# Editing an antibody Fv against a haloacid dehalogenase-like hydrolase

The target is a haloacid dehalogenase-like hydrolase from Mycosphaerellales.

Target sequence: MATSEKNVVFDVVGTLVGYEVLNEAIDKRMGDRLRAQGIEPSFMGYTWIEVAEREYTYLSMSGKYVTFAGCFEQLFWRILFKAGIVNARDFASTDDLTYIMEEGYMKLQLRPGAS

Starting Fv: VH: QVQLQQSGPGLVKPSGTLSLTCAVSGAPITGYDSLSWVRQSPGRGLEWIGGIYFRGITHYSPSLKSRVTMSVDQPKNQFSLHLTSVTAADTAVYYCARDLWRSSYWGQGTLVTVSS VL: DIQLTQSPSSLSVSVGDRVTITCRASQAISNYLAWYQQKPGKAPKLLLYAVSRLASGVPSRFSGSGSGTDFTLTISSLQPEDFATYYCQHYGNRSFFGGGTKVEIK

Predicted starting complex, target first:
Amino acid sequence: MATSEKNVVFDVVGTLVGYEVLNEAIDKRMGDRLRAQGIEPSFMGYTWIEVAEREYTYLSMSGKYVTFAGCFEQLFWRILFKAGIVNARDFASTDDLTYIMEEGYMKLQLRPGAS
Amino acid sequence: QVQLQQSGPGLVKPSGTLSLTCAVSGAPITGYDSLSWVRQSPGRGLEWIGGIYFRGITHYSPSLKSRVTMSVDQPKNQFSLHLTSVTAADTAVYYCARDLWRSSYWGQGTLVTVSS
Amino acid sequence: DIQLTQSPSSLSVSVGDRVTITCRASQAISNYLAWYQQKPGKAPKLLLYAVSRLASGVPSRFSGSGSGTDFTLTISSLQPEDFATYYCQHYGNRSFFGGGTKVEIK
Repeated sequence: MATSEKNVVFDVVGTLVGYEVLNEAIDKRMGDRLRAQGIEPSFMGYTWIEVAEREYTYLSMSGKYVTFAGCFEQLFWRILFKAGIVNARDFASTDDLTYIMEEGYMKLQLRPGAS
Repeated sequence: QVQLQQSGPGLVKPSGTLSLTCAVSGAPITGYDSLSWVRQSPGRGLEWIGGIYFRGITHYSPSLKSRVTMSVDQPKNQFSLHLTSVTAADTAVYYCARDLWRSSYWGQGTLVTVSS
Repeated sequence: DIQLTQSPSSLSVSVGDRVTITCRASQAISNYLAWYQQKPGKAPKLLLYAVSRLASGVPSRFSGSGSGTDFTLTISSLQPEDFATYYCQHYGNRSFFGGGTKVEIK
């Protein structure tokens, strides 16, 4: 239990725990397709959230009308492209995105609290 | 499932402070939420007061910015509104709201009357 | 600041009618445009977001369209439970509401 790992735990404890539902939804819906391209579902989920957090923060600080959910949803296609999937719209569908938003993103937001 | 329950006094004296609390049940406040306050009066319709967004980024209506603060109490799963230096023009029904992807959850509303 | 102007301010209509409500923004806005329904004594209820997307549990007789400065809510066949006041909203990390449109029984 080295103190050098304390910052890593605090930095990601809530985030990594919250990501599991998202990663599982990506895996269930698209996991085989992603792995066939050399992409791990958990890496996609992590990258997608991290890019969304940065993009939302930038847009919000610049005075744009934006929501986190909106940024996250719009980035789906860009994340696939950045992962090396040249024809993202041939690879995935709006139904894939809707599934992941319902079963991953929304359940991340609604998971039970300590109350 | 997700429910918002408002509490706070319905009567406030002029020049006093309006204070309301919104308790969230069914899901934790996670910092990915959009948490807002909106008020409504017969002559003014719906008026957005302010919101707390990702990582606590906070925006207030320009017309109220000098008098309003909002805060989150994560341990209690609550968020709050404080409006100072109230006048009769602040009499309204006050609502809290929590926005998620394709869903919006609202409190029951609190009539706050500013009167001597 | 962005101002949203709704028209008409009120409508008298019958069950089964097609209802159209417009919302005009004072300057071009993104697709962050929502519609709410409100009944007396109740909180507003989200109907549509992102111009044309139905909120959870909202019947398909509600639809939305528009871009730039002009946006429309349509109820294809009014039901008895649709008599209410309707508001448009430009939303995000800040928000503005239209003045409302009251839909009343003829």

All structures and binding outcomes here are computational predictions, not assay results.

## The heavy-chain loops

The H:G26A+H:L100I variant is predicted to bind about as well as its parent, the best design so far. (H: and L: mark the heavy and light chains, each numbered sequentially; target residues have no prefix.) In CDR-H1, alanine loses glycine's faint touch on L110. In CDR-H3, isoleucine keeps leucine's contact with M106 but gives up Q109 and L110, apparently at little net cost. The starting Fv remains the parent.

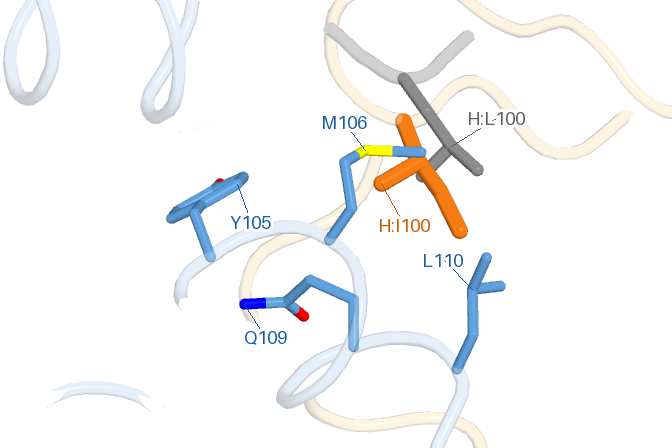
H:L100I beside M106, Q109 and L110, with the old side chain gray, the new one orange and target residues blue. Each close-up shows one of several predicted models, with close polar atoms joined by dashes; the description keeps to bonds found in a majority of the models.

For H:P28S, we'd expect stronger binding than the parent's. Proline only grazes Q109 and R111, whereas serine hydrogen-bonds to the backbones of R111 and G113. Unlike proline, serine has a backbone NH and a hydroxyl, which may suit this target loop. Elsewhere, H:R98 gains a bond to the Q109 backbone and H:W101 loses contact with Y105. The edit is carried forward.

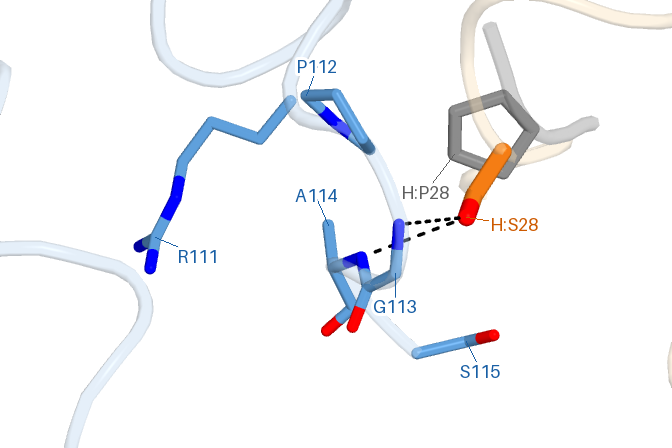
H:P28S beside the target stretch from R111 to S115.

Here's the takeaway for H:F54H+H:H59Y in CDR-H2: predicted binding improves. Histidine keeps phenylalanine's packing against E53, Y56 and F68, and its polar ring adds a hydrogen bond to E53. H:Y59 turns a faint touch on S60 into a backbone hydrogen bond. The Fv repositions, bringing H:Y32 against V17 and Y19 while H:S28 loses its new bonds. Neither edit can be credited alone, and both join the parent.

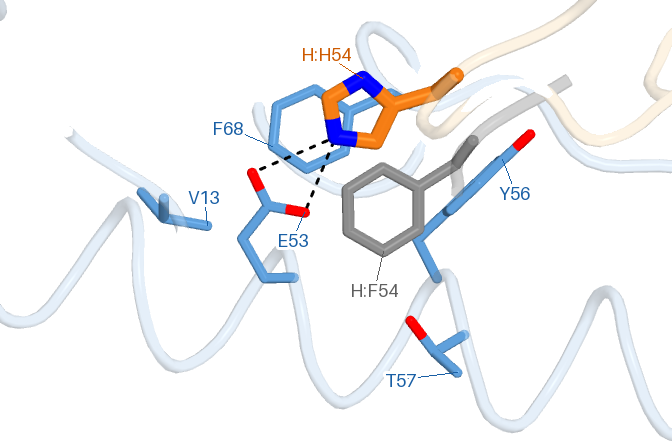
H:F54H with E53, Y56 and F68.

## CDR-L3 and the aromatic contacts

So, L:Y91S versus the parent: the variant binds more weakly in the prediction. This CDR-L3 tyrosine rests against T67, and the much shorter serine finds no lasting partner. Nearby, L:H90 loses Y65 and L:N93 loses its backbone bond to V66, so the ring may help seat the loop.

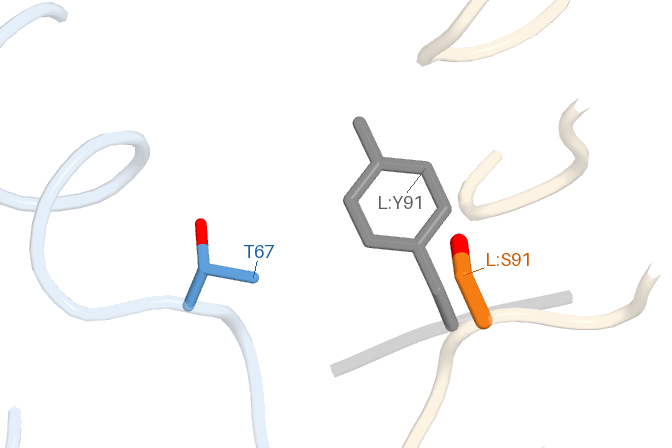
L:Y91S next to T67.

The H:Y32I+H:I57D variant, set against the parent, is a weaker predicted binder. H:Y32 lies against V17, Y19, F68, Y105 and L108 and hydrogen-bonds to Y19 and E53. Isoleucine, lacking both ring and hydroxyl, merely brushes Q109 as the Fv moves. Position H:57 is marginal before and after, making the lost tyrosine the likelier cause.

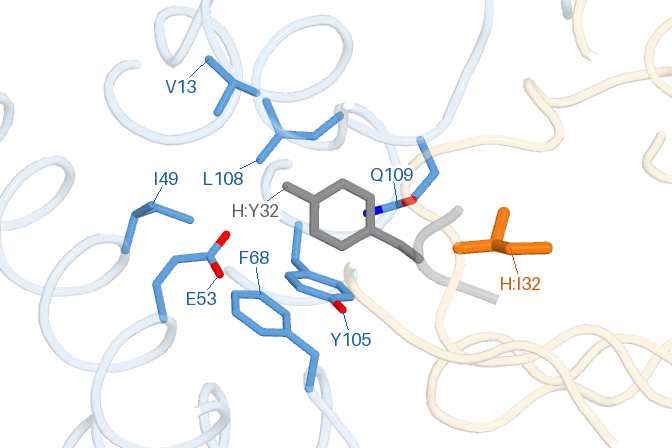
H:Y32I with E53, F68, Y105 and Q109.

For H:L35W+H:W101Y, we'd expect binding to be far weaker than the parent's. H:W101 in CDR-H3 spans A69, E73, T98, M101, E102 and M106 and hydrogen-bonds to E73, while H:L35 has no stable target contact. The variant cannot be placed reliably, so its contacts offer no explanation. A smaller ring at H:101 or extra bulk at H:35 could be responsible.

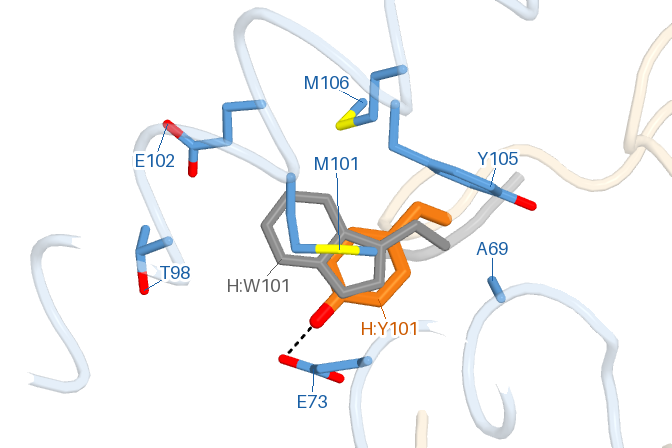
H:W101Y with A69, E73, M101 and M106.

The takeaway for H:R55M+L:Y91I: predicted binding deteriorates sharply. Methionine trades arginine's salt bridge with E53 for nonpolar contact with V13, and isoleucine hardly reaches T67. The Fv shifts, losing the same neighboring CDR-L3 contacts as with L:Y91S. That repetition suggests the missing tyrosine contributes.

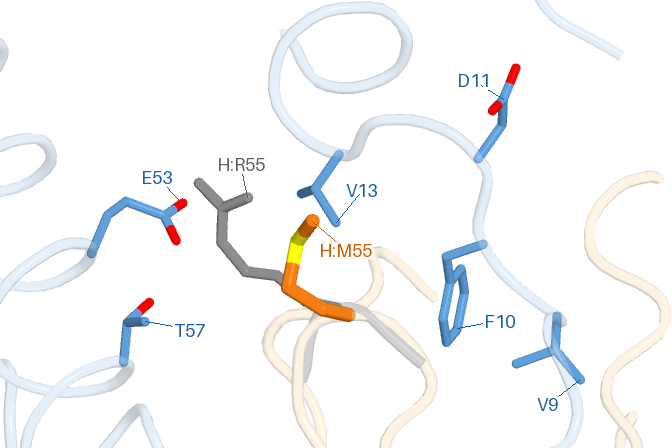
H:R55M with V13, E53 and T57.

## CDR-H1, CDR-H2 and their surroundings

So, H:Y32D+H:Y59T versus the parent: modelled binding is weaker. Aspartate only skims Y105, L108 and Q109, and threonine loses the bond to S60. The repositioned Fv gains a backbone bond between H:G56 and V8, but a small charged side chain probably substitutes poorly for H:Y32 in its largely hydrophobic surroundings.

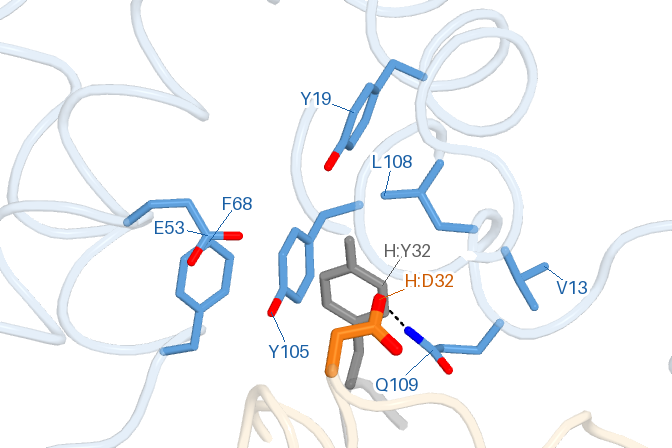
H:Y32D with Y19, E53, F68 and Y105.

The H:S28N+H:S103N variant is predicted to be roughly equivalent to the parent. Serine's packing against L110 becomes a light touch of H:N28 on Q109 and L110, while either residue at H:103 just grazes M106. Although the Fv moves, these peripheral positions seem to tolerate another small polar residue. The parent stays.

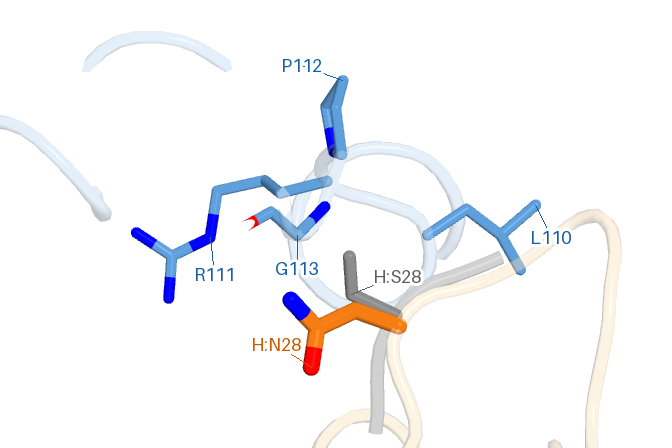
H:S28N beside L110, R111, P112 and G113.

For H:R55L+L:R94I, we'd expect binding to be stronger than the parent's. Leucine gives up the E53 salt bridge and settles against Y56. In CDR-L3, isoleucine loses arginine's contacts with G63 and Y65. Elsewhere, H:Y53 meets Y65, framework H:Q74 meets L110, and L:Y32 bonds to the T67 backbone. New packing may outweigh the lost polar bonds, though the edits' effects cannot be separated.

The H:Y59, L:H90 and L:N93 contacts lost in both L:Y91 variants disappear here too, so those losses alone probably don't explain the earlier outcomes. Both edits are carried forward.

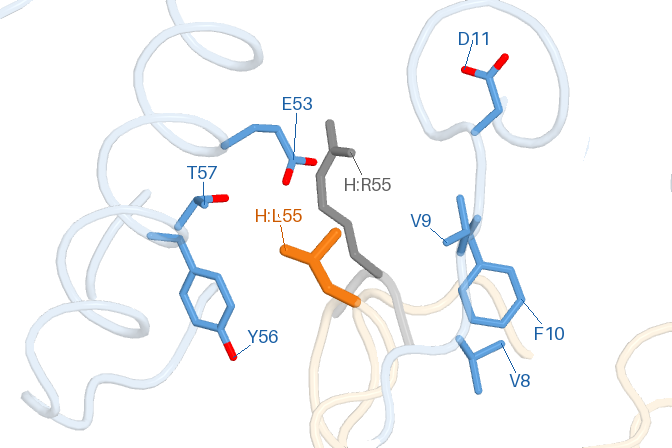
H:R55L with E53, Y56 and T57.

## Around the target's E102 and E53

Here's the takeaway for H:I29G+H:R102K: computed binding deteriorates. Lysine preserves arginine's salt bridge with E102, and glycine loses only a slight touch on L110. However, CDR-H1 contacts rearrange as the Fv moves, with H:Y32 leaving V17. Glycine may loosen that loop, or lysine may be an imperfect stand-in for arginine.

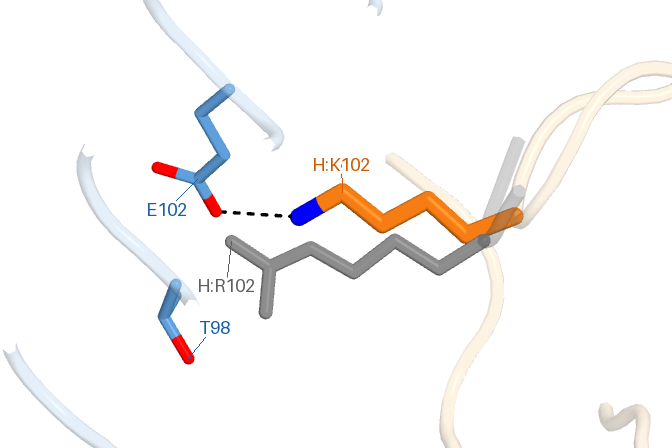
H:R102K near T98 and E102.

So, H:Y32K+H:H54Y versus the parent: the variant is predicted to bind far more weakly. Lysine forms a salt bridge with E53 and keeps F68 and Y105, but loses V17, Y19 and L108. Tyrosine at H:54 retains the E53 hydrogen bond and contact with Y56 and F68, in an altered binding position. The new charge pair apparently cannot offset the lost ring at H:32, the larger one at H:54, or both.

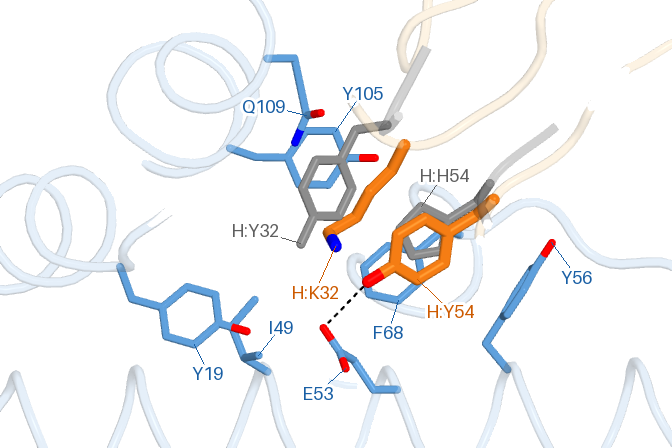
H:Y32K+H:H54Y with Y19, E53, Y56, F68 and Y105.

The H:R102S variant, set against the parent, is a weaker binder in the model. Serine is short and neutral, so the salt bridge with E102 vanishes, leaving only a glancing contact with M106. As a lone edit, this is the clearest sign that the charge pair matters.

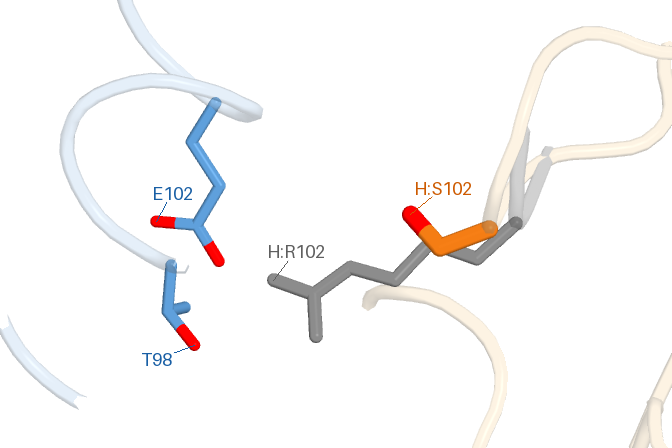
H:R102S near T98 and E102.

## The edge of CDR-H2

For H:I57M+H:Y60Q, we'd expect much weaker binding than the parent's. Methionine loses isoleucine's faint contacts with S4, N7, Y56 and S60. Glutamine brushes E5 and N7, where tyrosine had no persistent partner, and H:Q74 leaves L110. These modest changes don't explain so large a drop.

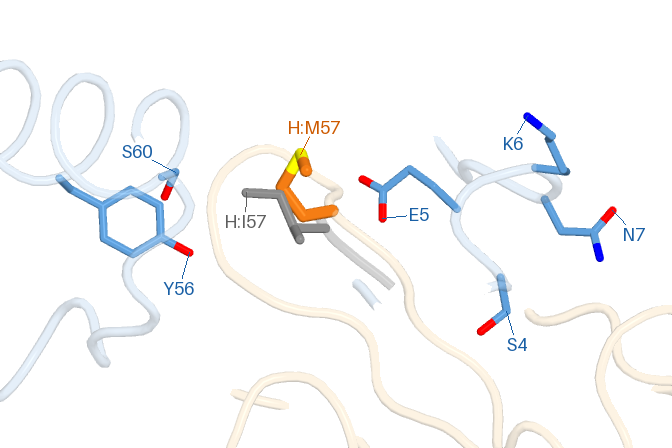
H:I57M with S4, N7, Y56 and S60.

The takeaway for H:T58G+H:R102N: predicted binding declines. Glycine loses threonine's light contact with T3 through K6, neutral asparagine loses the E102 salt bridge, and H:H54 no longer presses against E53. Given H:R102S, the missing charge is a plausible cause, though glycine may contribute.

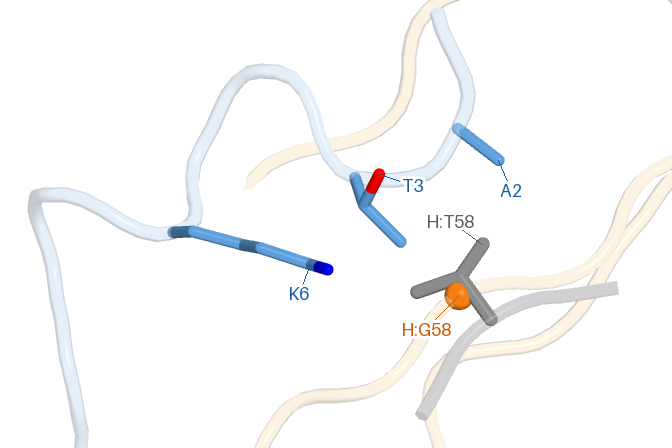
H:T58G beside A2, T3 and K6.

## Rings in the heavy and light chains

So, H:T30M+H:W101Y versus the parent: expected binding is far weaker. Tyrosine keeps the E73 hydrogen bond and contact with A69, M101 and M106, but misses T98, E102 and Y105. Methionine loses threonine's contact with Q109, and the shifted H:Y32 loses V17 and its bond to Y19. Tryptophan's broader ring probably matters, although H:W101Y is never tested alone.

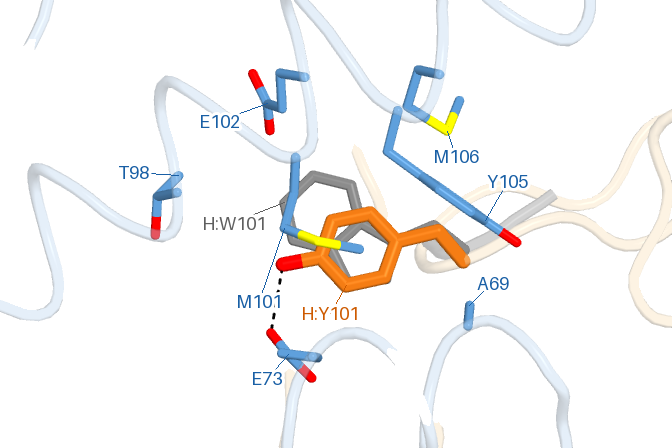
H:W101Y with E73, T98, E102 and Y105.

The H:H54Y+L:Y32G variant, set against the parent, is a far weaker predicted binder. In the parent, H:H54 engages E53, Y56 and F68, while L:Y32 in CDR-L1 lies along Y65, V66 and T67. No trustworthy placement emerges for the variant, so its contacts are unknown. Removing the light-chain ring and enlarging the heavy-chain one are both possible causes.

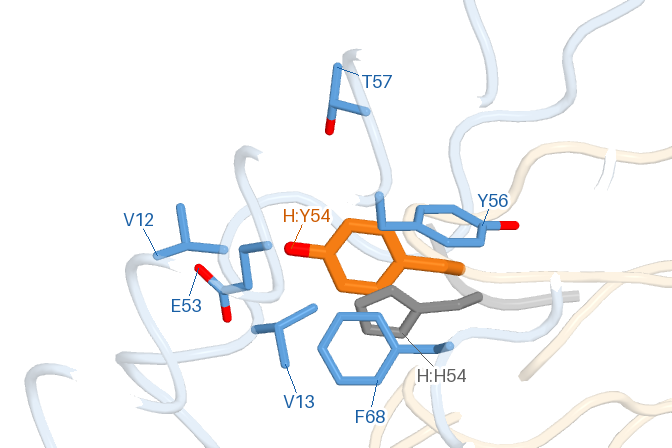
H:H54Y with E53, Y56 and F68.

## The whole interface

The best design carries H:P28S+H:F54H+H:R55L+H:H59Y+L:R94I. It is predicted to bind far better than the starting Fv, and its interface is modelled with confidence.

Final Fv: VH: QVQLQQSGPGLVKPSGTLSLTCAVSGASITGYDSLSWVRQSPGRGLEWIGGIYHLGITYYSPSLKSRVTMSVDQPKNQFSLHLTSVTAADTAVYYCARDLWRSSYWGQGTLVTVSS VL: DIQLTQSPSSLSVSVGDRVTITCRASQAISNYLAWYQQKPGKAPKLLLYAVSRLASGVPSRFSGSGSGTDFTLTISSLQPEDFATYYCQHYGNISFFGGGTKVEIK

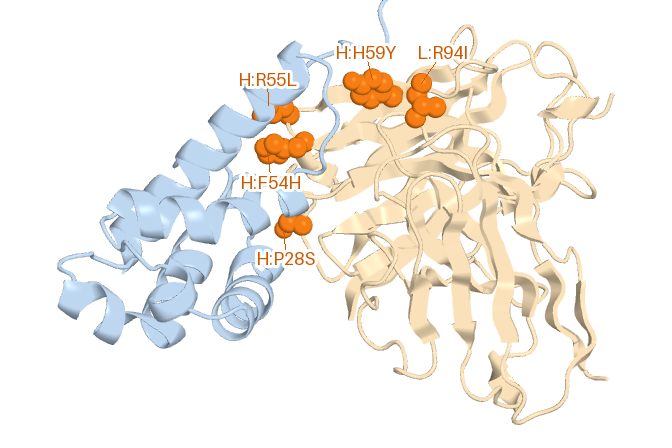
The final complex, with the target pale blue, the binder pale orange and side chains that differ from the start as orange spheres.

The predictions favor aromatic side chains that combine packing with hydrogen bonding: tyrosine at H:32 beside Y19, E53 and F68, histidine at H:54 against E53 and Y56, and tryptophan at H:101 between the helices bearing E73 and M106. They also favor keeping tyrosine at L:91 and, less certainly, at L:32, near the target's Y65 to T67 loop.

Charge is favored selectively. Arginine at H:102 pairs with E102, and the untested L:R53 pairs with E73, yet the best design replaces H:R55 and L:R94 with leucine and isoleucine. At the periphery, serine is preferred to proline at H:28.

On this evidence, avoid shrinking the main aromatic residues or neutralizing H:102. Be wary also of tyrosine at H:54, new glycines in the loops and changes at H:57 and H:60, although these appear only in paired edits, where the blame is uncertain.